# Editing a nanobody against CbiX

The target is the cobalamin biosynthesis protein CbiX from Nitrospirales.

Target sequence: MKALVMIAHGSRREEANAEFIALVGQVKTAVGSKCDFVEHCFLEIASPSLAEAIEHMIENGATYISIFPYFLNSGNHVLRDLPEIADRLTRQYPDCTITLLPYFGTFKGIAELISRHIPGNT

Starting nanobody, numbered sequentially along the chain: EVQLQASGGGLVQPGGSLRLSCAASGITSSIDFMSWYRQAPGKQREVVATISKRGRTSYQDSVEGRFTISRDMAKNTVYLQMNSLKPEDTAVYFCNAFTFSGGAKDYWGQGTQVTVSS

Folding the sequences together gives this model.
Amino acid sequence: MKALVMIAHGSRREEANAEFIALVGQVKTAVGSKCDFVEHCFLEIASPSLAEAIEHMIENGATYISIFPYFLNSGNHVLRDLPEIADRLTRQYPDCTITLLPYFGTFKGIAELISRHIPGNT
Amino acid sequence: EVQLQASGGGLVQPGGSLRLSCAASGITSSIDFMSWYRQAPGKQREVVATISKRGRTSYQDSVEGRFTISRDMAKNTVYLQMNSLKPEDTAVYFCNAFTFSGGAKDYWGQGTQVTVSS
């Protein structure tokens, strides 16, 4: 079975975490049958962690897990931390295929989406 | 300051048992994995057993059924019960704690020698 886990940084501001969780719920609806599981997690501060989320999905039968980094820019988390964490998880769960997807900031449609929300002059 | 203190090693005859313990201090964030590694003379360090935050365990094939990893969450302590010891288990045993919080970080303890010999 295929799973998607979306990871955000995590915030002490609970409203920010709730906004992300709501987005993950919307993604779950939008992906439909492409994924059997769609879950959220956080890199730090908030629960669940990436390891907890992935272990939960494997316990429920996931054999393919895609990790989607919900980051706008390629800081140390995107360039170093997440690849190292993904490698560690791959070694821990060799019977599961774990793939780190490109981060959100690389999506081609972002510029068009932003453009559509700019008020026009008549 | 983070410290991992391993103990319980020693000299034992083949077929004997040892129990290793490792107490972690100075780690205030959640530990995602605790593991035992070993390094035999002239060999690379290899993972022996791991226990996750949720309690899931995994073992190297050569020790499965003979070794048991466990943890005391309240004390941040991990144990390795080693039964039916073989000369091939002779190595320095290291405990490890792995955290995702604040980036991927490994914390290593000092090794404890385990020698299985007649």

All structures and the effects of all edits are computed predictions, not measurements.

## Step 1: F33->L + R54->L

Binder F33, in CDR1, rests against target A51, R88, L89 and Q92. Binder R54, in CDR2, touches target E52 and forms salt bridges with E55 and E59. The variant scores below the start, which remains the working design. It has no reliable pose. Losing the ring, the charge or both could be responsible.

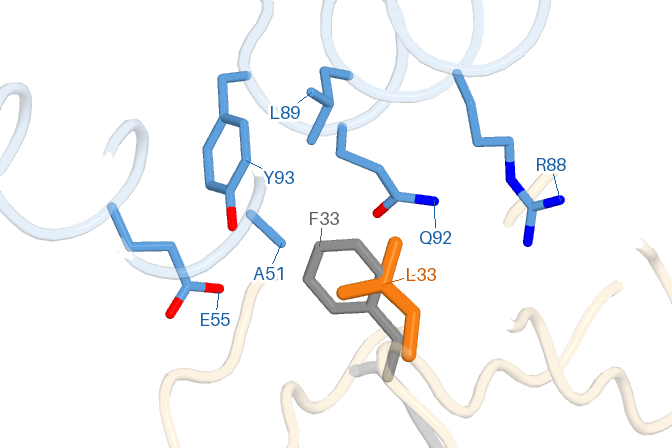
F33->L near target A51, R88, L89 and Q92, with the old side chain gray, the new one orange and target residues blue. These views use one predicted model apiece and draw its polar contacts as dashes; the discussion ignores those that don't recur across predictions.

## Step 2: T28->V + T99->I

Neither threonine, T28 in CDR1 or T99 in CDR3, keeps a steady contact with the target. Predicted affinity decreases, and both edits are dropped. The binder can no longer be placed with confidence, and the contacts do not explain why.

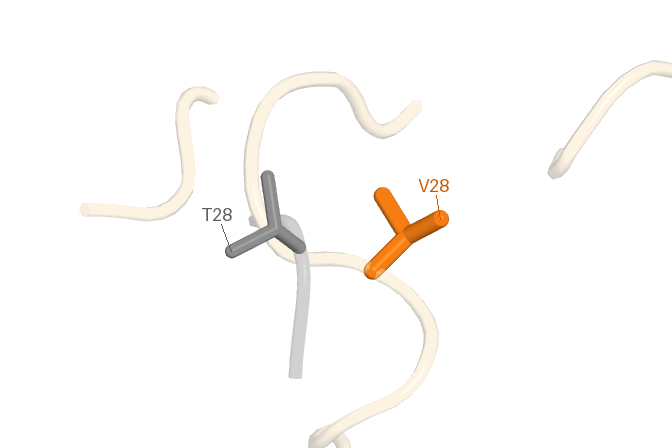
T28->V, overlaid on the earlier pose, with no target residue near enough to draw.

## Step 3: F33->Q

This edit puts a polar amide in place of the ring that meets target A51, R88, L89 and Q92. The variant is predicted to bind far more weakly, so F33 stays. No dependable pose emerges, but the loss belongs to this position alone. Glutamine is probably a poor cover for the nonpolar surface around target L89.

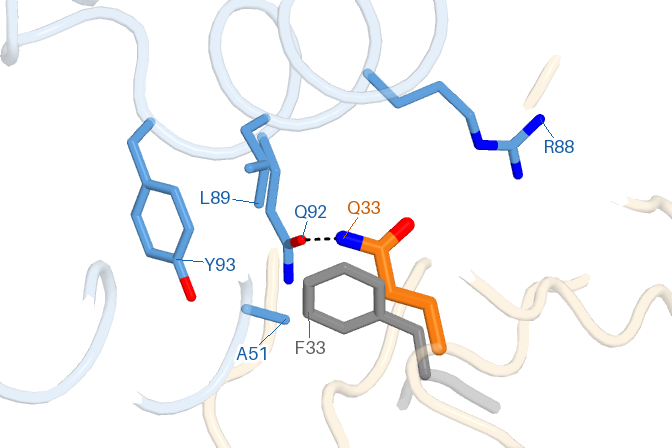
F33->Q beside target A51, R88, L89, Q92 and Y93.

## Step 4: F100->M

Binder F100, in CDR3, lies on a hydrophobic patch made of target L50, A51, I85 and L89. Predicted affinity increases greatly, and this becomes the working design. M100 keeps target A51, I85 and L89 but leaves L50. The gain comes without new partners, which suggests that a slimmer, flexible chain fits between these helices better than a rigid ring.

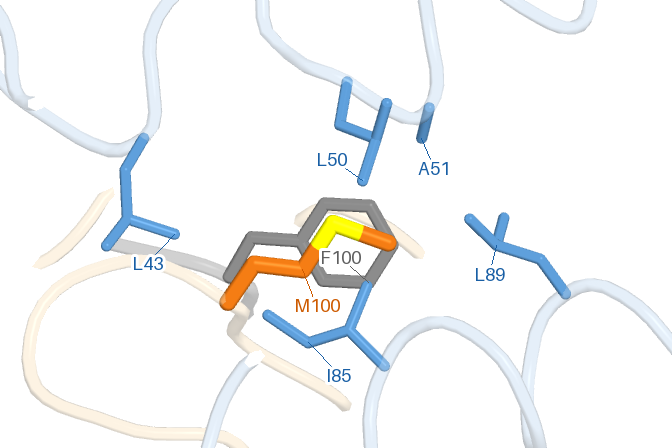
F100->M among target L43, L50, A51, I85 and L89.

## Step 5: S58->R + F98->L

In CDR2, S58 hydrogen-bonds to target Q92, and in CDR3, F98 leans on target R88. The pair is expected to enhance affinity and is carried forward.

R58 hydrogen-bonds to the backbone of target R91 and Q92 and lies against Q92 and P94, while L98 still meets target R88. Elsewhere, binder M100 gains contact with target R88, binder D106 forms a salt bridge with that arginine, and binder G102 makes a backbone-to-backbone hydrogen bond with target L43. Binder D32 loses its hydrogen bond to target S49, and binder F33 and T50 ease away from target R88 and Q92, respectively. The binder seems to settle into a position that engages more of CDR3, though neither edit can be credited alone.

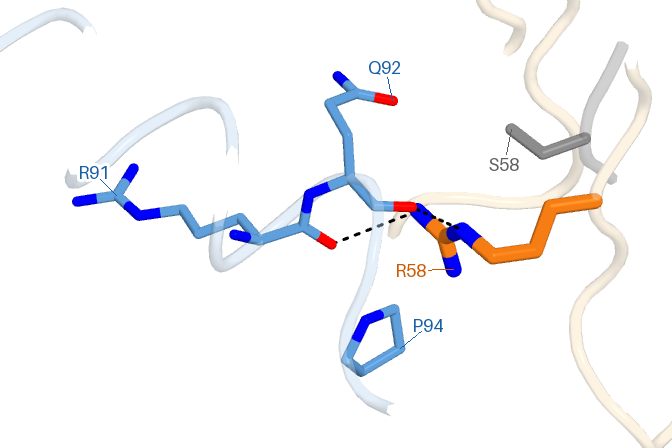
S58->R with target R91, Q92 and P94.

## Step 6: T50->S + M100->L

Binder T50, in CDR2, now only grazes target Q92, while M100 contacts target I85, R88 and L89. The variant scores above the working design and replaces it. S50 stays at the margin, L100 holds target I85 and L89, and binder R54 loses its salt bridge to target E55. Leucine may fill the patch with less flexibility to give up than methionine, but the serine could also contribute.

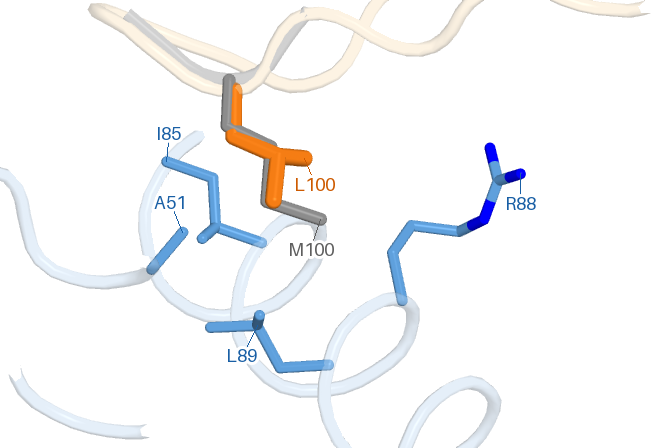
M100->L with target A51, I85, R88 and L89.

## Step 7: K105->R

Binder K105 sits in CDR3 without a lasting target contact. Predicted affinity is essentially unchanged, and the working design keeps lysine. Arginine finds no partner either, as seems reasonable for a swap that preserves charge outside the contact surface.

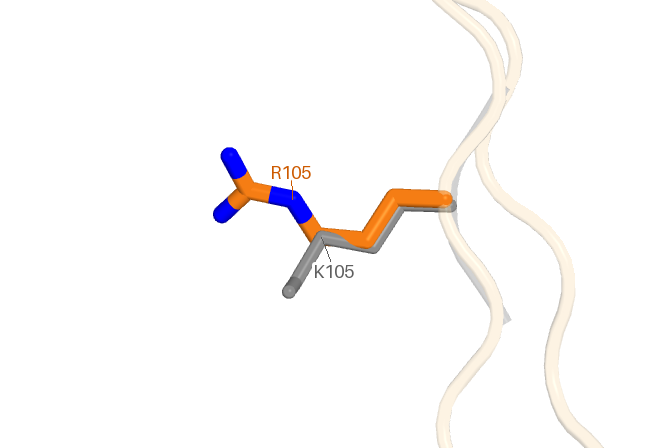
K105->R, with no target residue close enough to show.

## Step 8: M34->T + G103->S

M34, in CDR1, has no steady target contact, and G103, in CDR3, just brushes target L43, D81 and I85. Together the edits are predicted to strengthen binding, and both are kept. S103 now rests on target D81, while T34 remains out of contact. The added serine contact is a plausible cause, although an indirect effect of T34 on its neighbor F33 cannot be excluded.

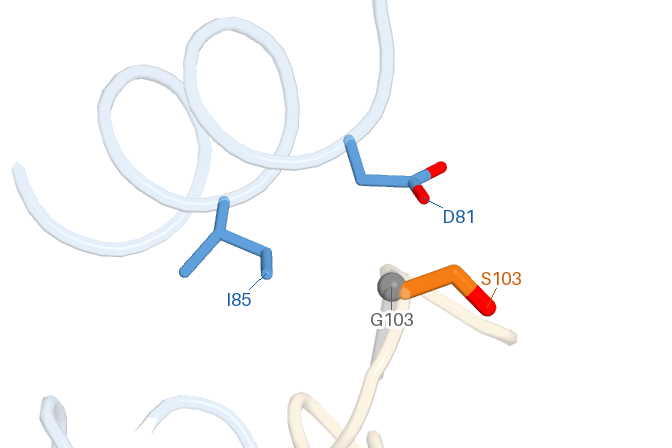
G103->S next to target D81 and I85.

## Step 9: F33->R + R56->Y

In the working design, F33 sits against target L89, Q92 and Y93, and R56, in CDR2, lies along target E55. Predicted affinity decreases sharply, and the edits are discarded. R33 touches and hydrogen-bonds to target Q92 but loses L89 and Y93. Y56 contacts target Y93 instead of E55, and binder R54 regains its salt bridge to target E55. The new polar bonds apparently cannot make up for the lost ring packing, the lost R56 charge, or both.

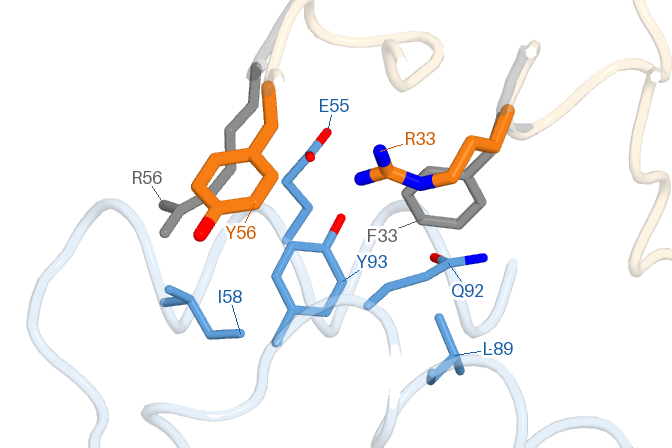
F33->R + R56->Y with target E55, I58, L89, Q92 and Y93.

## Step 10: F33->M + R54->K

Binder F33 covers target L89, Q92 and Y93, while R54 touches target E55 and pairs with E59. This variant scores far below the working design and is set aside. M33 reaches only target Q92, and K54 keeps target E55 without the E59 salt bridge. Hydrophobicity and charge are both preserved, so shape and reach probably matter at one or both sites.

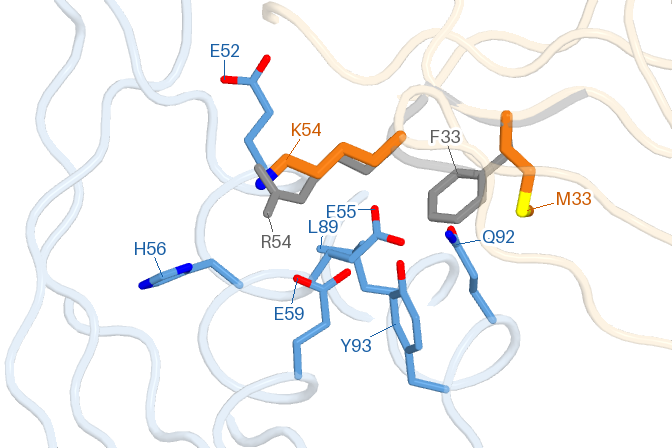
F33->M + R54->K near target E55, E59, L89, Q92 and Y93.

## Step 11: D32->L + F33->Y

These CDR1 neighbors both meet the target, D32 at A51 and F33 at L89, Q92 and Y93. The edits are expected to reduce affinity greatly, and neither is kept. The pose is too uncertain to read contacts from. The tyrosine hydroxyl may lack room, or leucine may be ill suited to the aspartate's site.

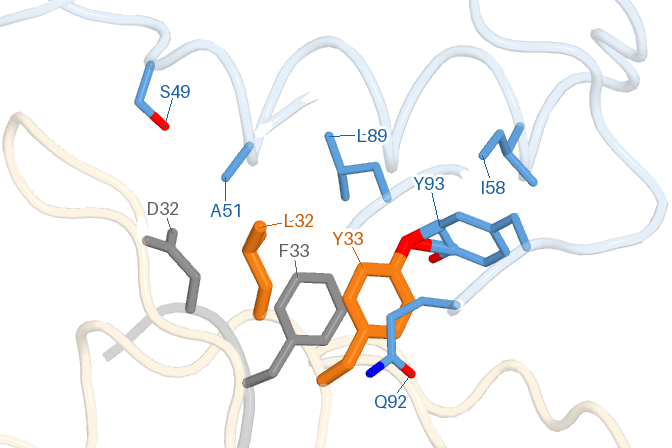
D32->L + F33->Y with target S49, A51, L89, Q92 and Y93.

## Step 12: F33->V + R54->Y

The edits replace the ring lying on target L89, Q92 and Y93 and the arginine beside target E55 and E59. The variant is predicted to bind much more weakly, leaving the working design as it is. V33 retains only target Q92. Y54 touches and hydrogen-bonds to target E52, giving up E55 and E59. Valine is probably too short to span the ring's site, and neutral tyrosine cannot supply a salt bridge.

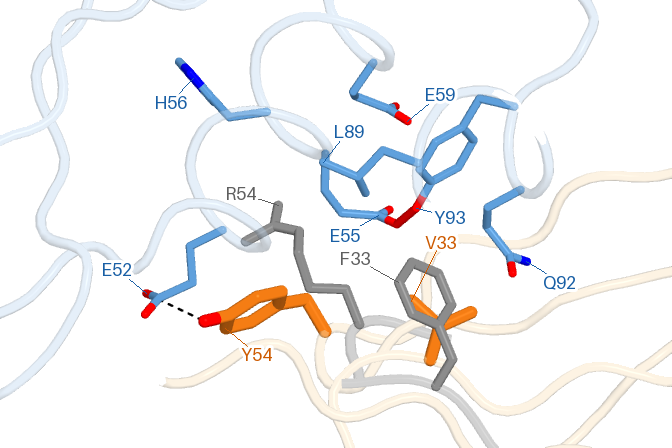
F33->V + R54->Y among target E52, E55, E59, L89, Q92 and Y93.

## Step 13: L100->I + S101->A

Binder L100 sits on target I85 and L89, and S101 skims target loop residues L43 and E44. The pair scores below the working design and is not adopted. Both new residues keep the same partners, so the contacts offer no explanation. Isoleucine's branch near the backbone or the missing serine hydroxyl might alter the shape of CDR3.

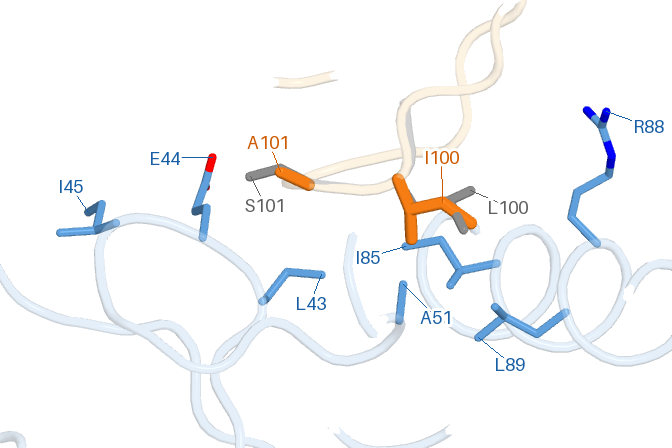
L100->I + S101->A with target L43, E44, I85 and L89.

## Step 14: R58->Q + L100->P

Binder R58 now rests on target P94, and L100 on target I85 and L89. The edits are predicted to weaken binding severely and are dropped. There is no trustworthy pose. Proline restricts the backbone and could distort CDR3, while the shorter glutamine may fail to reach target P94.

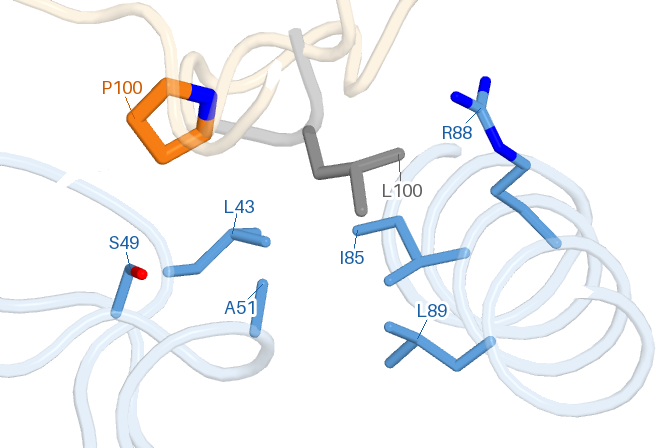
L100->P near target L43, A51, I85, R88 and L89.

## Step 15: L98->F + L100->A

Binder L98, which returns here to its starting phenylalanine, contacts target R88, and L100 spans target I85 and L89. Predicted affinity decreases by a wide margin, so both leucines stay. F98 still meets target R88, but A100 touches only I85. Binder D32 recovers its hydrogen bond to target S49, and binder R58 gains a salt bridge to target D95. Alanine likely underfills the hydrophobic patch, and the restored ring may add to the cost.

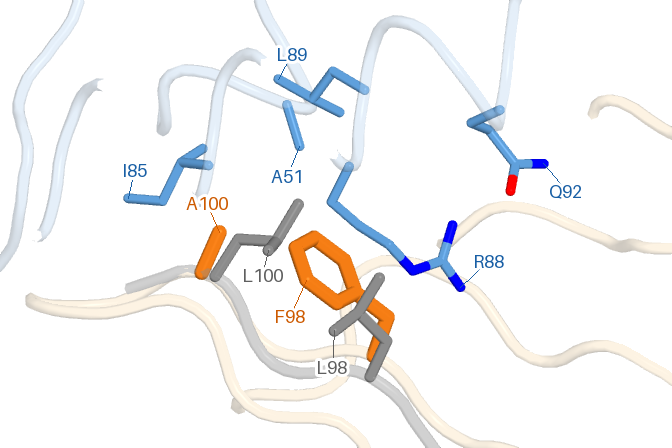
L98->F + L100->A with target A51, I85, R88, L89 and Q92.

## Step 16: F33->M + G102->M

Binder F33 contacts target L89, Q92 and Y93, and the backbone of G102 hydrogen-bonds to that of target L43. The variant scores far below the working design and is rejected. It cannot be positioned reliably. A side chain at 102 might crowd the target loop, but F33->M also features in the large loss of step 10, so the glycine's share is unknown.

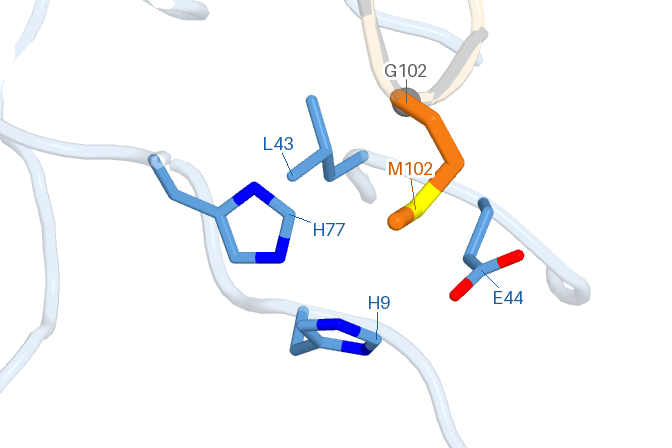
G102->M beside target H9, L43, E44 and H77.

## The resulting design

The best design is the working design from step 8, carrying M34->T + T50->S + S58->R + F98->L + F100->L + G103->S. It is predicted to bind far more tightly than the start, and its interface is modelled with confidence.

Final sequence: EVQLQASGGGLVQPGGSLRLSCAASGITSSIDFTSWYRQAPGKQREVVASISKRGRTRYQDSVEGRFTISRDMAKNTVYLQMNSLKPEDTAVYFCNALTLSGSAKDYWGQGTQVTVSS

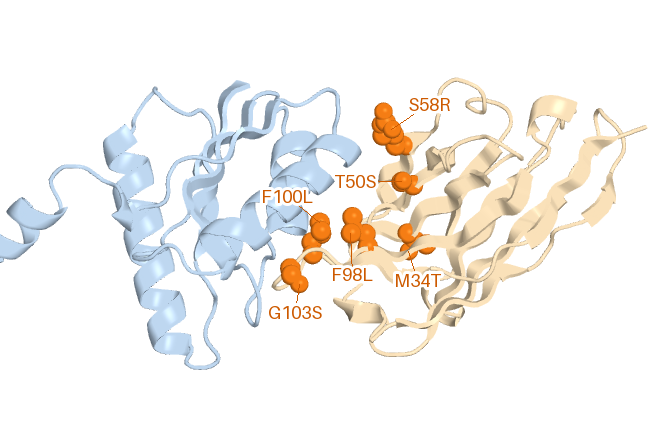
The whole final complex, with the target pale blue, the binder pale orange and side chains that differ from the start as orange spheres.

## What this target wants from a binder

The predictions favor closely fitted hydrophobic side chains over target I85, L89 and Y93. At binder position 33, that means phenylalanine. Every variant that replaces it scores lower, although only glutamine is tested alone. At position 100, methionine is favored over phenylalanine, and leucine, introduced with S50, does better still. Variants with isoleucine, alanine or proline there lose ground, each alongside a second edit.

Around this core, the predictions favor complementary charge. Binder K53, R54 and R56 face the acidic helix bearing target E52, E55 and E59, and binder S52 hydrogen-bonds to target E55. Target R88 is met by binder L98 and a salt bridge from D106. Binder D32 touches target A51, and the long R58 reaches target P94.

Small residues appear to suit the middle of CDR3, where G102 bonds to the backbone of target L43, S103 meets target D81, and A104 lies on target E84 and I85.

The predictions argue against trading core packing for extra polar bonds, and no variant that replaces R54 is favored, though each also changes F33. Even positions without steady contacts call for care, since editing binder T28 and T99 together lowers predicted affinity.